# Mutating a minibinder against a Mur ligase C-terminal domain-containing protein

The target is a Mur ligase C-terminal domain-containing protein from Bacillota.

Target sequence: MQKFFGRLEPVPNKLDLNILLDYAHTPSSLKNVLETVTAYAKGRVICAWGVGGDRDTAKRPIMGEISGKFADYTILMSDQVRGEDPEKILREIEAGLKNITKNYEIVIDRKEGIEKAIRMAKKEDTILIPGFRT

Starting minibinder: SLLEEMEAQLKKVEKQFGPDSPQAKAYRRAFENFKKRNPDKPESEYSKDYIAFIAFVVERLSQ

The two are predicted to dock like this:
């Protein structure tokens, strides 16, 4: 078994942005990937993510706290939209995140959340999108 | 042009990952959607359209 949980897969682009996908979807894996990315990033780390519905809900505020602690900015956006109300999921994550930082926003639509991350990014910023599946 | 740049990006991804890879499929879908929506548009909004193209790719790859 590999020691690393994700691949930090870059998305090729002509925007000179470091856009990374990772499959981290647990509190420990999110913490590990954010620690890795922040250790090497030259600019801000913008973390854009959400979790799927009908899963372990106890991790939601914990992962919110981790994102707030380690990312410079967090965009909470929908992931898998089956079963559960996506706004409810994001509010449960926010319950942990808001205890840590004010540097975040909720963009319920996933594509719009990704666009917001790209538009706000500056040269040398890193956009991390966890939850990528191989 | 912007469409030429998007197509060049798709071809690079197809070479790097294979034409049937998830990466190539995401880029191809994004290119086809933009080509269909903008058949005769002037290239006045290059950065906005390119950002939407990349965001589409990221969304598909991250789910």
């Amino acid at each position: 078994m590999q020691k690393f949980f994700g691949r930090l897969e870059p998305v090729p682009n002509k925007l000179d942005l470091n856009i990374l996908l990772d499959y981290a979807h647990t509190p420990s894996s999110l913490k590990n990937v954010l620690e890795t990315v922040t250790a090497y990033a030259k600019g801000r780390v913008i973390c854009a993510w959400g979790v799927g519905g009908d899963r372990d809900t106890a991790k939601r505020p914990i992962m919110g706290e981790i994102s707030g602690k380690f990312a410079d900015y967090t965009i909470l956006m929908s992931d898998q939209v089956r079963g559960e109300d996506p706004e409810k999921i994001l509010r449960e994550i926010e319950a942990g995140l808001k205890n840590i930082t004010k540097n975040y926003e909720i963009v319920i639509d996933r594509k719009e959340g990704i666009e917001k991350a790209i538009r706000m990014a500056k040269k040398e910023d890193t956009i991390l999108i966890p939850g990528f599946r191989t | 042009s912007l469409l030429e740049e998007m197509e060049a990006q798709l071809k690079k991804v197809e070479k790097q990952f294979g034409p049937d890879s998830p990466q190539a499929k995401a880029y191809r879908r994004a290119f086809e959607n933009f080509k269909k929506r903008n058949p005769d548009k002037p290239e006045s909004e290059y950065s906005k359209d390119y950002i939407a193209f990349i965001a589409f790719v990221v969304e598909r790859l991250s789910q």

All structures and effects described here come from computation, not from experiment.

## E59->L/L61->Q/Q63->E

At the binder's C-terminal end, E59 lies against target R110 and K111, L61 against L21, and Q63 against R110. Predicted binding is reduced, and the mutant cannot be placed reliably on the target. Losing a charge beside basic residues or making a hydrophobic contact polar could each be responsible.

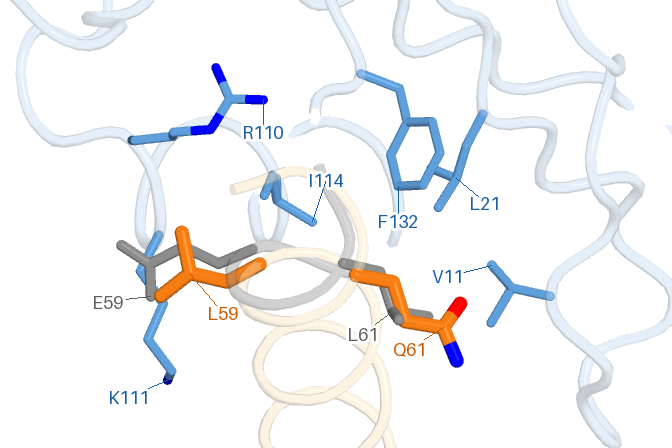
E59->L and L61->Q near target L21, R110 and K111, with old side chains gray, new ones orange and target residues blue. The close-ups each come from a single predicted structure, whose polar contacts are dashed; the description keeps to bonds found in a majority of the models.

## E5->L/I54->M/F56->I

Binder E5, in helix 1, forms a salt bridge with target K14. In helix 3, I54 touches target N13 and I118, and F56 touches K111. The predicted loss is large, with no trustworthy binding mode. Leucine cannot keep the salt bridge, but either helix 3 mutation may also contribute.

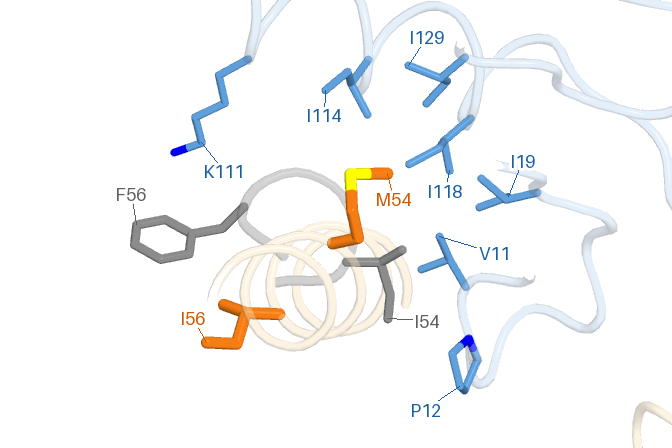
I54->M and F56->I with target I19, K111, I114 and I118.

## N38->M/K48->D/I54->L

Binder N38, in a loop, and K48, in helix 3, have no persistent target contacts, while I54 meets target N13 and I118. Predicted binding is improved, and this mutant becomes the parent sequence.

D48 forms a salt bridge with target R119, L54 adds target I19 to its neighbors, and M38 makes no lasting contact. Helix 1 also gains contacts with target P12 and N13, though binder V58 loses I129. Charge pairing and better hydrophobic fit are both plausible causes, and this mutant cannot separate them.

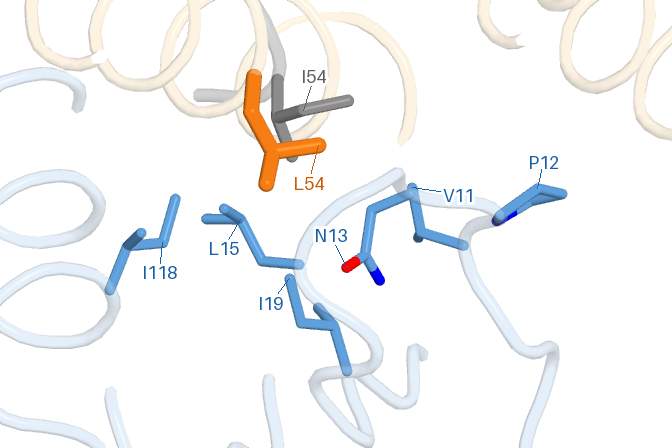
I54->L among target N13, L15, I19 and I118.

## E59->Y

Binder E59 now rests against target R110, K111 and I114. With tyrosine here, predicted binding is essentially unchanged, so the parent sequence stays. Y59 touches the same three residues, while binder I51 loses target E115. The negative charge appears dispensable, perhaps because a ring can also lie along the aliphatic parts of arginine and lysine.

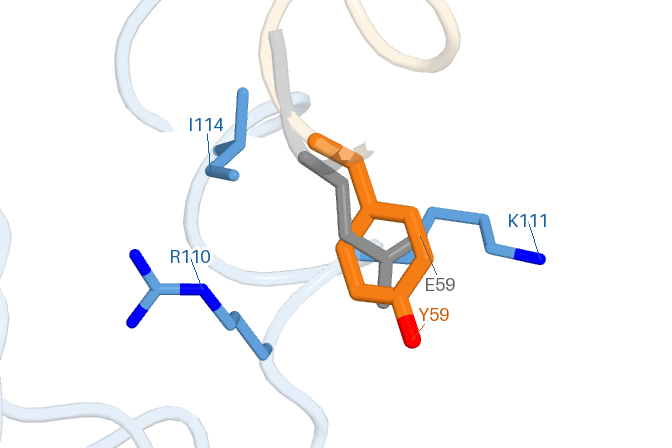
E59->Y beside target R110, K111 and I114.

## Q16->K

Binder Q16, in helix 1, hydrogen-bonds to target E9 and the backbone of P10. The lysine mutant is predicted to bind more weakly. K16 makes a salt bridge with E9, but the backbone bond disappears, as does binder V13's contact with target P12. An exposed ion pair seems a poor trade for an amide that engages two partners.

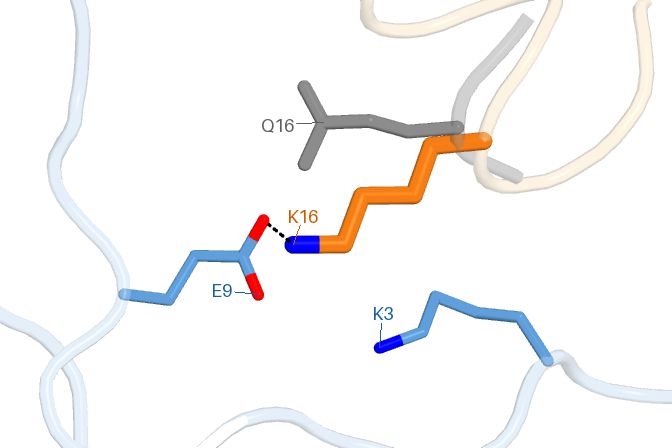
Q16->K near target K3 and E9, with the old binder superimposed on the new pose.

## L54->T/A55->L/E59->Y

In helix 3, L54 contacts target N13, I19 and I118; A55 contacts I114 and E115; and E59 contacts R110, K111 and I114. Predicted affinity is far lower, and the complex has no well-defined arrangement. Since Y59 is tolerated alone, suspicion falls on threonine underfilling a hydrophobic site or leucine crowding the space alanine occupies.

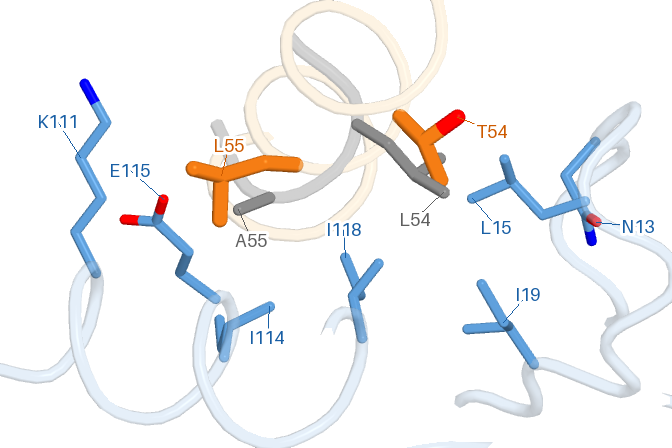
L54->T and A55->L facing target I19, I114, E115 and I118.

## L54->Q

Here only binder L54 changes, at its site between target N13, I19 and I118. The result is a large predicted loss, and the binder's placement becomes uncertain. Glutamine is similar in size but polar, and burying its amide against two isoleucines probably costs hydration with little in return.

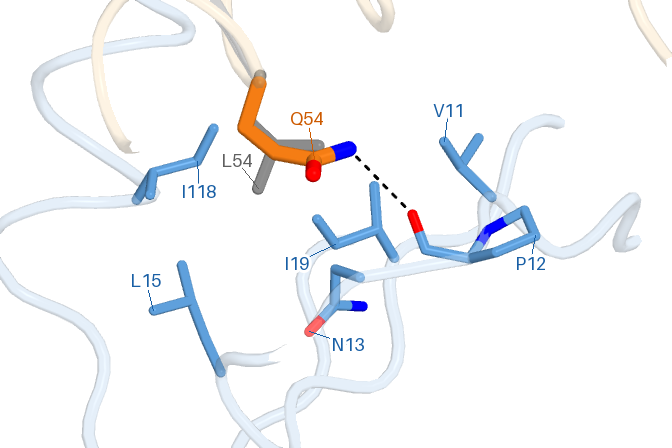
L54->Q with target N13, I19 and I118.

## Q23->E/I51->E/L54->I

Binder Q23, in helix 2, grazes target F132. I51 lies across target E115, I118 and R119, and L54 contacts N13, I19 and I118. This mutant is expected to be a much weaker binder, and no convincing complex emerges. The starting design binds with I54 in the model, so a likelier culprit is E51, which would put a charge against I118 and near the acidic E115.

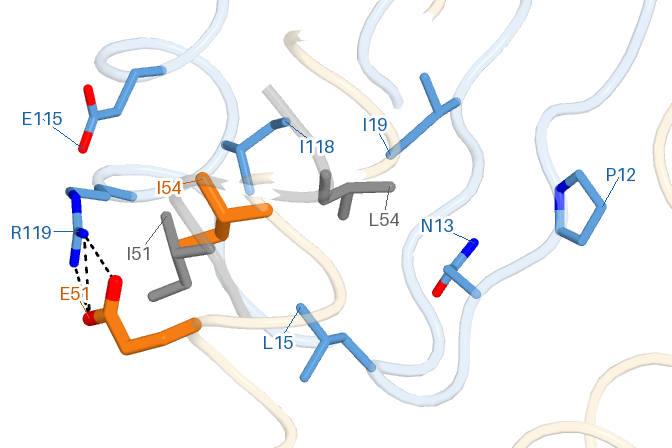
L54->I and I51->E near target I19, E115, I118 and R119.

## V13->I/Y50->K/F56->L

Binder V13 touches target P12, and F56 touches K111. Binder Y50, in helix 3, rests against target K14 and L15 and hydrogen-bonds to the K14 backbone. Predicted binding is reduced.

I13 and L56 keep their partners, but K50 has no stable contact. Binder L2 and Q9 also lose contacts, while F17, Q23 and Y27 gain some. Removing the tyrosine's ring and hydroxyl is the most evident cost, though it is not isolated.

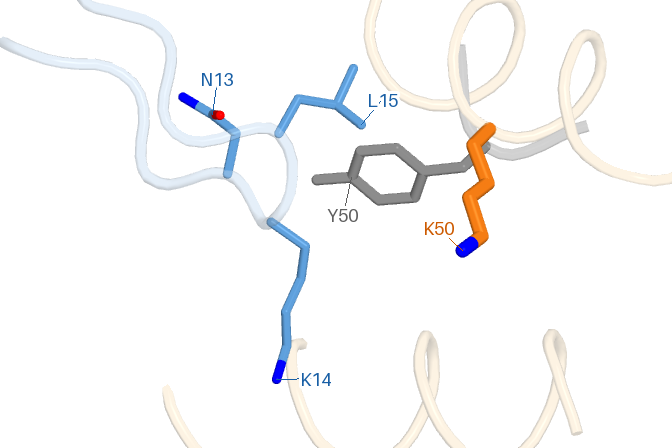
Y50->K beside target N13, K14 and L15.

## K12->N/V13->R/F56->M

Binder K12 and V13 both flank target P12, while F56 lies against K111. Predicted affinity is lower. N12 lets go of the target, R13 trades the proline for a salt bridge with E9, and M56 keeps K111. Binder Q16 loses both hydrogen bonds. Once again, a new ion pair with E9 apparently fails to repay a disturbed fit along this loop.

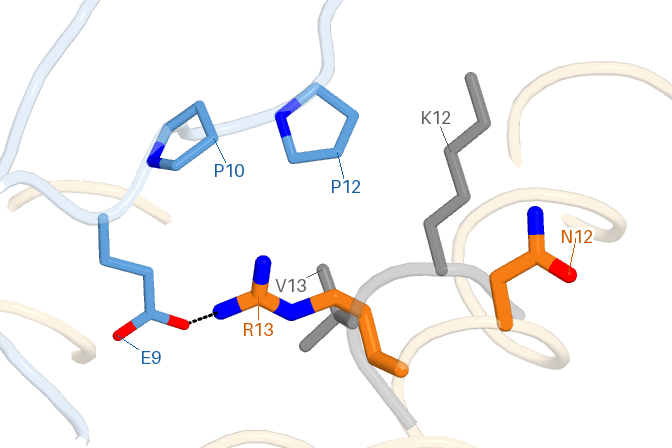
V13->R and K12->N near target E9, P10 and P12.

## Y50->M/F56->Y/E59->W

Binder Y50 engages target K14 and L15, F56 meets K111, and E59 spans R110, K111 and I114. Together the mutations give a predicted loss. M50 retains only L15, Y56 hardly reaches K111, and W59 keeps all three neighbors. The missing hydrogen bonds, from position 50 and also from binder Q16, may matter more than the added aromatic surface.

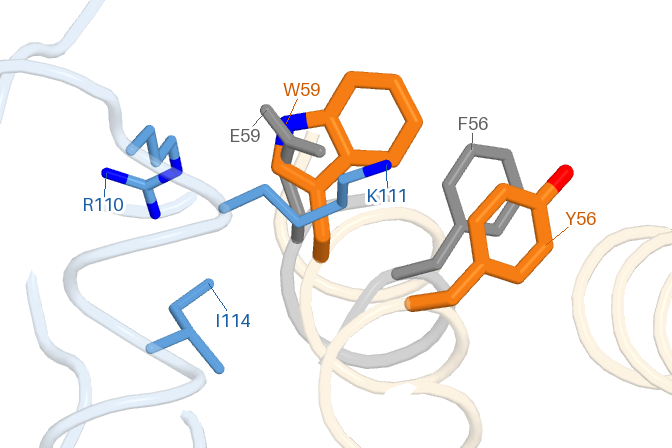
E59->W and F56->Y beside target R110, K111 and I114.

## L61->I

In the parent sequence, binder L61 sits near the end of helix 3 and touches target V11. Predicted affinity is much higher with isoleucine, and this mutant becomes the parent sequence.

I61 contacts target L21, on a strand. Binder Y27 regains a hydrogen bond to the target P12 backbone, while E59 loses I114. The two isomers differ only in branching, so shape is the likely explanation: isoleucine may seat the helix better against this hydrophobic surface.

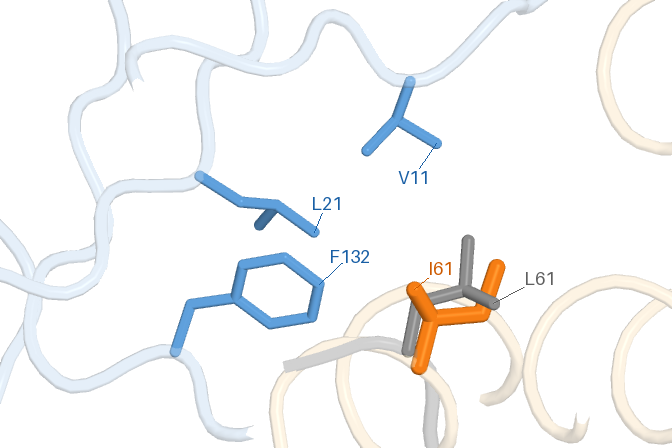
L61->I among target V11, L21 and F132.

## A52->K/E59->Y/I61->L

Binder A52 only brushes target K111 and E115, E59 contacts R110 and K111, and I61 contacts L21. The mutant is predicted to bind far more weakly.

K52 stays peripheral, Y59 adds I114, and L61 touches both V11 and L21. Binder Q9 and Q16 each lose a hydrogen bond, and F17 leaves target F132. Undoing I61 probably contributes, although leucine still reaches L21, so that contact alone cannot explain isoleucine's advantage.

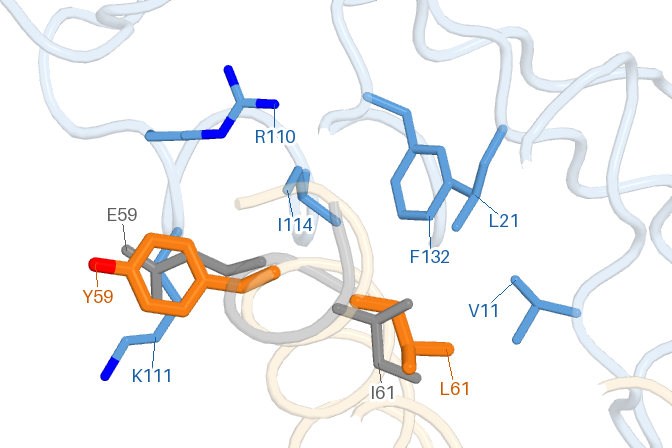
E59->Y and I61->L with target V11, L21, R110 and K111.

## Q9->M/K12->E/D48->N

Binder Q9 touches target P12 and N13 and hydrogen-bonds to the N13 backbone. Binder K12 also touches P12, and D48 pairs with target R119. Predicted binding is sharply reduced.

M9 and E12 keep the same neighbors, but methionine cannot make the side-chain hydrogen bond, and N48 offers R119 only a neutral one. The loss may reflect these weakened polar interactions or the charge reversal at position 12.

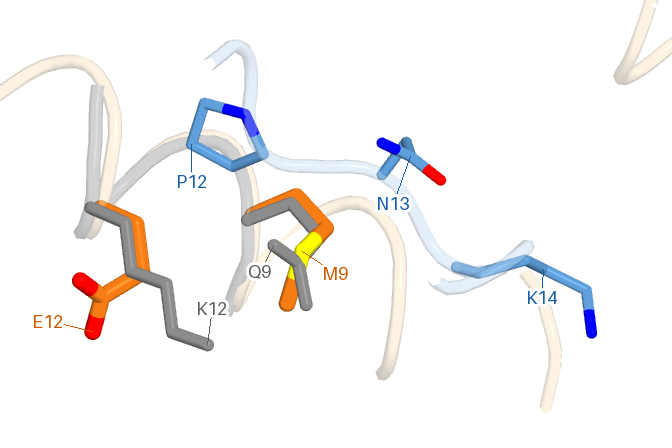
Q9->M and K12->E along target P12, N13 and K14.

## F56->E

Binder F56 lies against target K111, a possible partner for an acid. The glutamate mutant is expected to be a weaker binder. E56 forms no salt bridge and only skims the lysine. Contacts shift elsewhere too: binder Q23 gains a hydrogen bond to target E9, while Q16 loses both of its own. K111 seems better served by a nonpolar surface here than by an opposite charge.

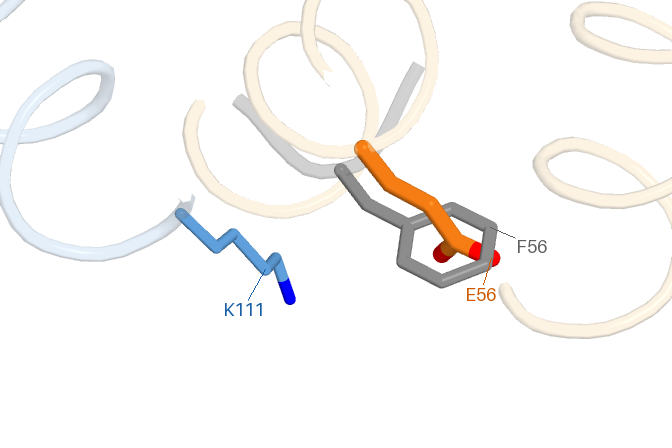
F56->E next to target K111.

## Q16->K/Q23->K/I61->L

Binder Q16 bonds to target E9 and P10, Q23 lightly touches F132, R133 and T134, and I61 meets L21. A large predicted loss follows. Neither lysine holds a target contact, L61 touches V11 instead of L21, and binder K12 and V13 come away from target P12. This fits the single mutants, which favor Q16 and I61, and leaves the effect of K23 unknown.

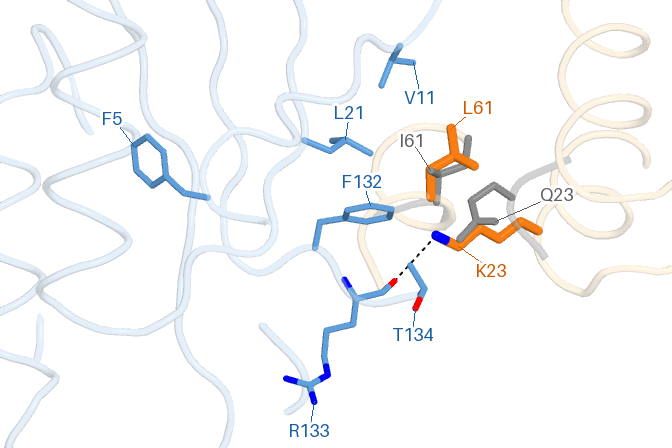
I61->L and Q23->K near target V11, L21, F132 and R133.

## Q16->K/F56->E/E59->Y

These mutations replace binder Q16, bonded to target E9 and P10; F56, against K111; and E59, against R110 and K111. Predicted affinity is lower. K16 is disengaged, E56 touches K111, and Y59 adds I114, while binder Q9 loses its hold on target N13. K16 and E56 are each unfavorable alone, and the tyrosine evidently does not compensate.

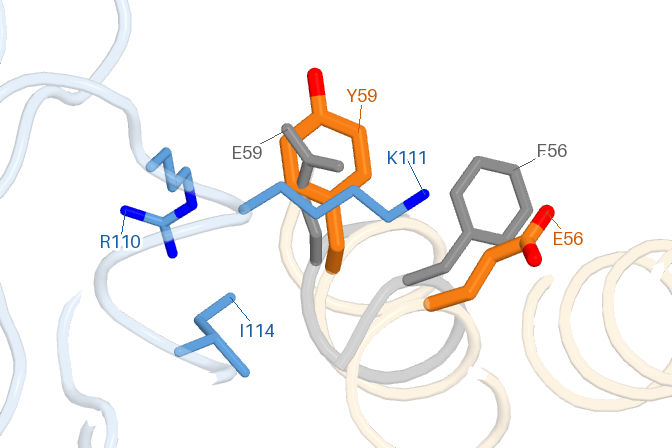
E59->Y and F56->E facing target R110, K111 and I114.

## Y50->R/L54->I/I61->L

Along helix 3, Y50 holds target K14 and L15; L54 contacts N13, I19 and I118; and I61 contacts L21. Predicted binding is greatly reduced. R50, like the earlier lysine, finds no lasting partner. I54 exchanges I19 for L15, and L61 touches V11 and L21. Losing the tyrosine and reverting two hydrophobic positions probably combine, in unknown proportions.

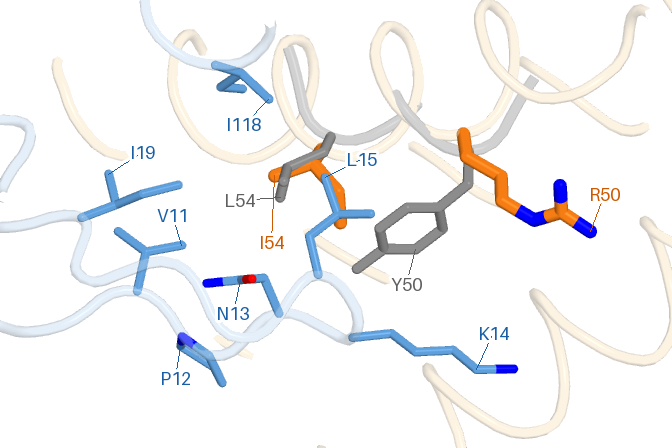
L54->I and Y50->R with target K14, L15, I19 and I118.

## F17->M/Q23->M/A52->Q

Binder F17, in helix 1, rests against target E9 and F132. Binder Q23 makes slight contact with target F132, R133 and T134, as A52 does with K111 and E115. This mutant is expected to be a far weaker binder.

M17 loses F132 and scarcely reaches E9, M23 moves to V11 and P12, and Q52 remains marginal. Binder Q9 and Q16 each lose a hydrogen bond. The phenylalanine may help position helix 1, but its role is not tested alone.

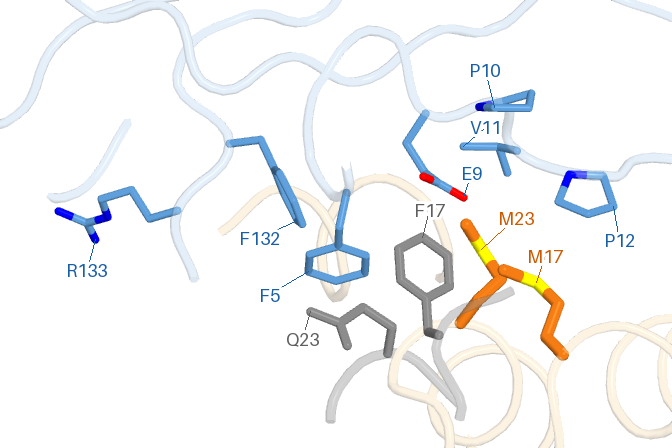
Q23->M and F17->M near target E9, V11, P12 and F132.

## The final design

The best design carries N38->M/K48->D/I54->L/L61->I. Its interface is modelled with confidence, and it is predicted to bind far more tightly than the starting minibinder.

Final sequence: SLLEEMEAQLKKVEKQFGPDSPQAKAYRRAFENFKKRMPDKPESEYSDDYIAFLAFVVERISQ

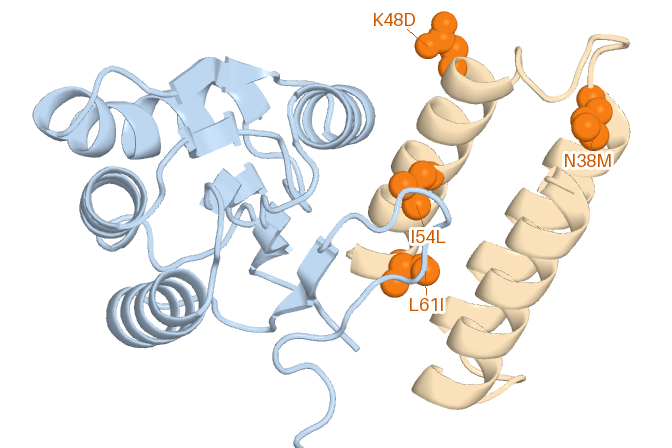
The final complex, with the target pale blue, the binder pale orange and side chains that differ from the start as orange spheres.

## What the target wants from a binder

The predictions favor a well-fitted hydrophobic face on binder helix 3. I51, L54, A55, V58 and I61 cover target V11, I19, L21, I114 and I118. The clearest evidence is for a nonpolar residue at 54 and for isoleucine over leucine at 61.

Along the target loop from E9 to L15, they favor side chains that hydrogen-bond to the backbone: binder Q9, Q16, Y27 and Y50. Binder F17 adds an aromatic contact with target F132, and binder E5 and D48 pair with target K14 and R119. Of these, only Q16 is tested alone.

Near target R110 and K111, binder position 59 accepts glutamate or tyrosine, while 56 prefers phenylalanine to glutamate. The predictions argue against polar residues in the hydrophobic face, against replacing Y50, and against giving up an existing backbone bond or nonpolar contact merely to place an opposite charge nearby.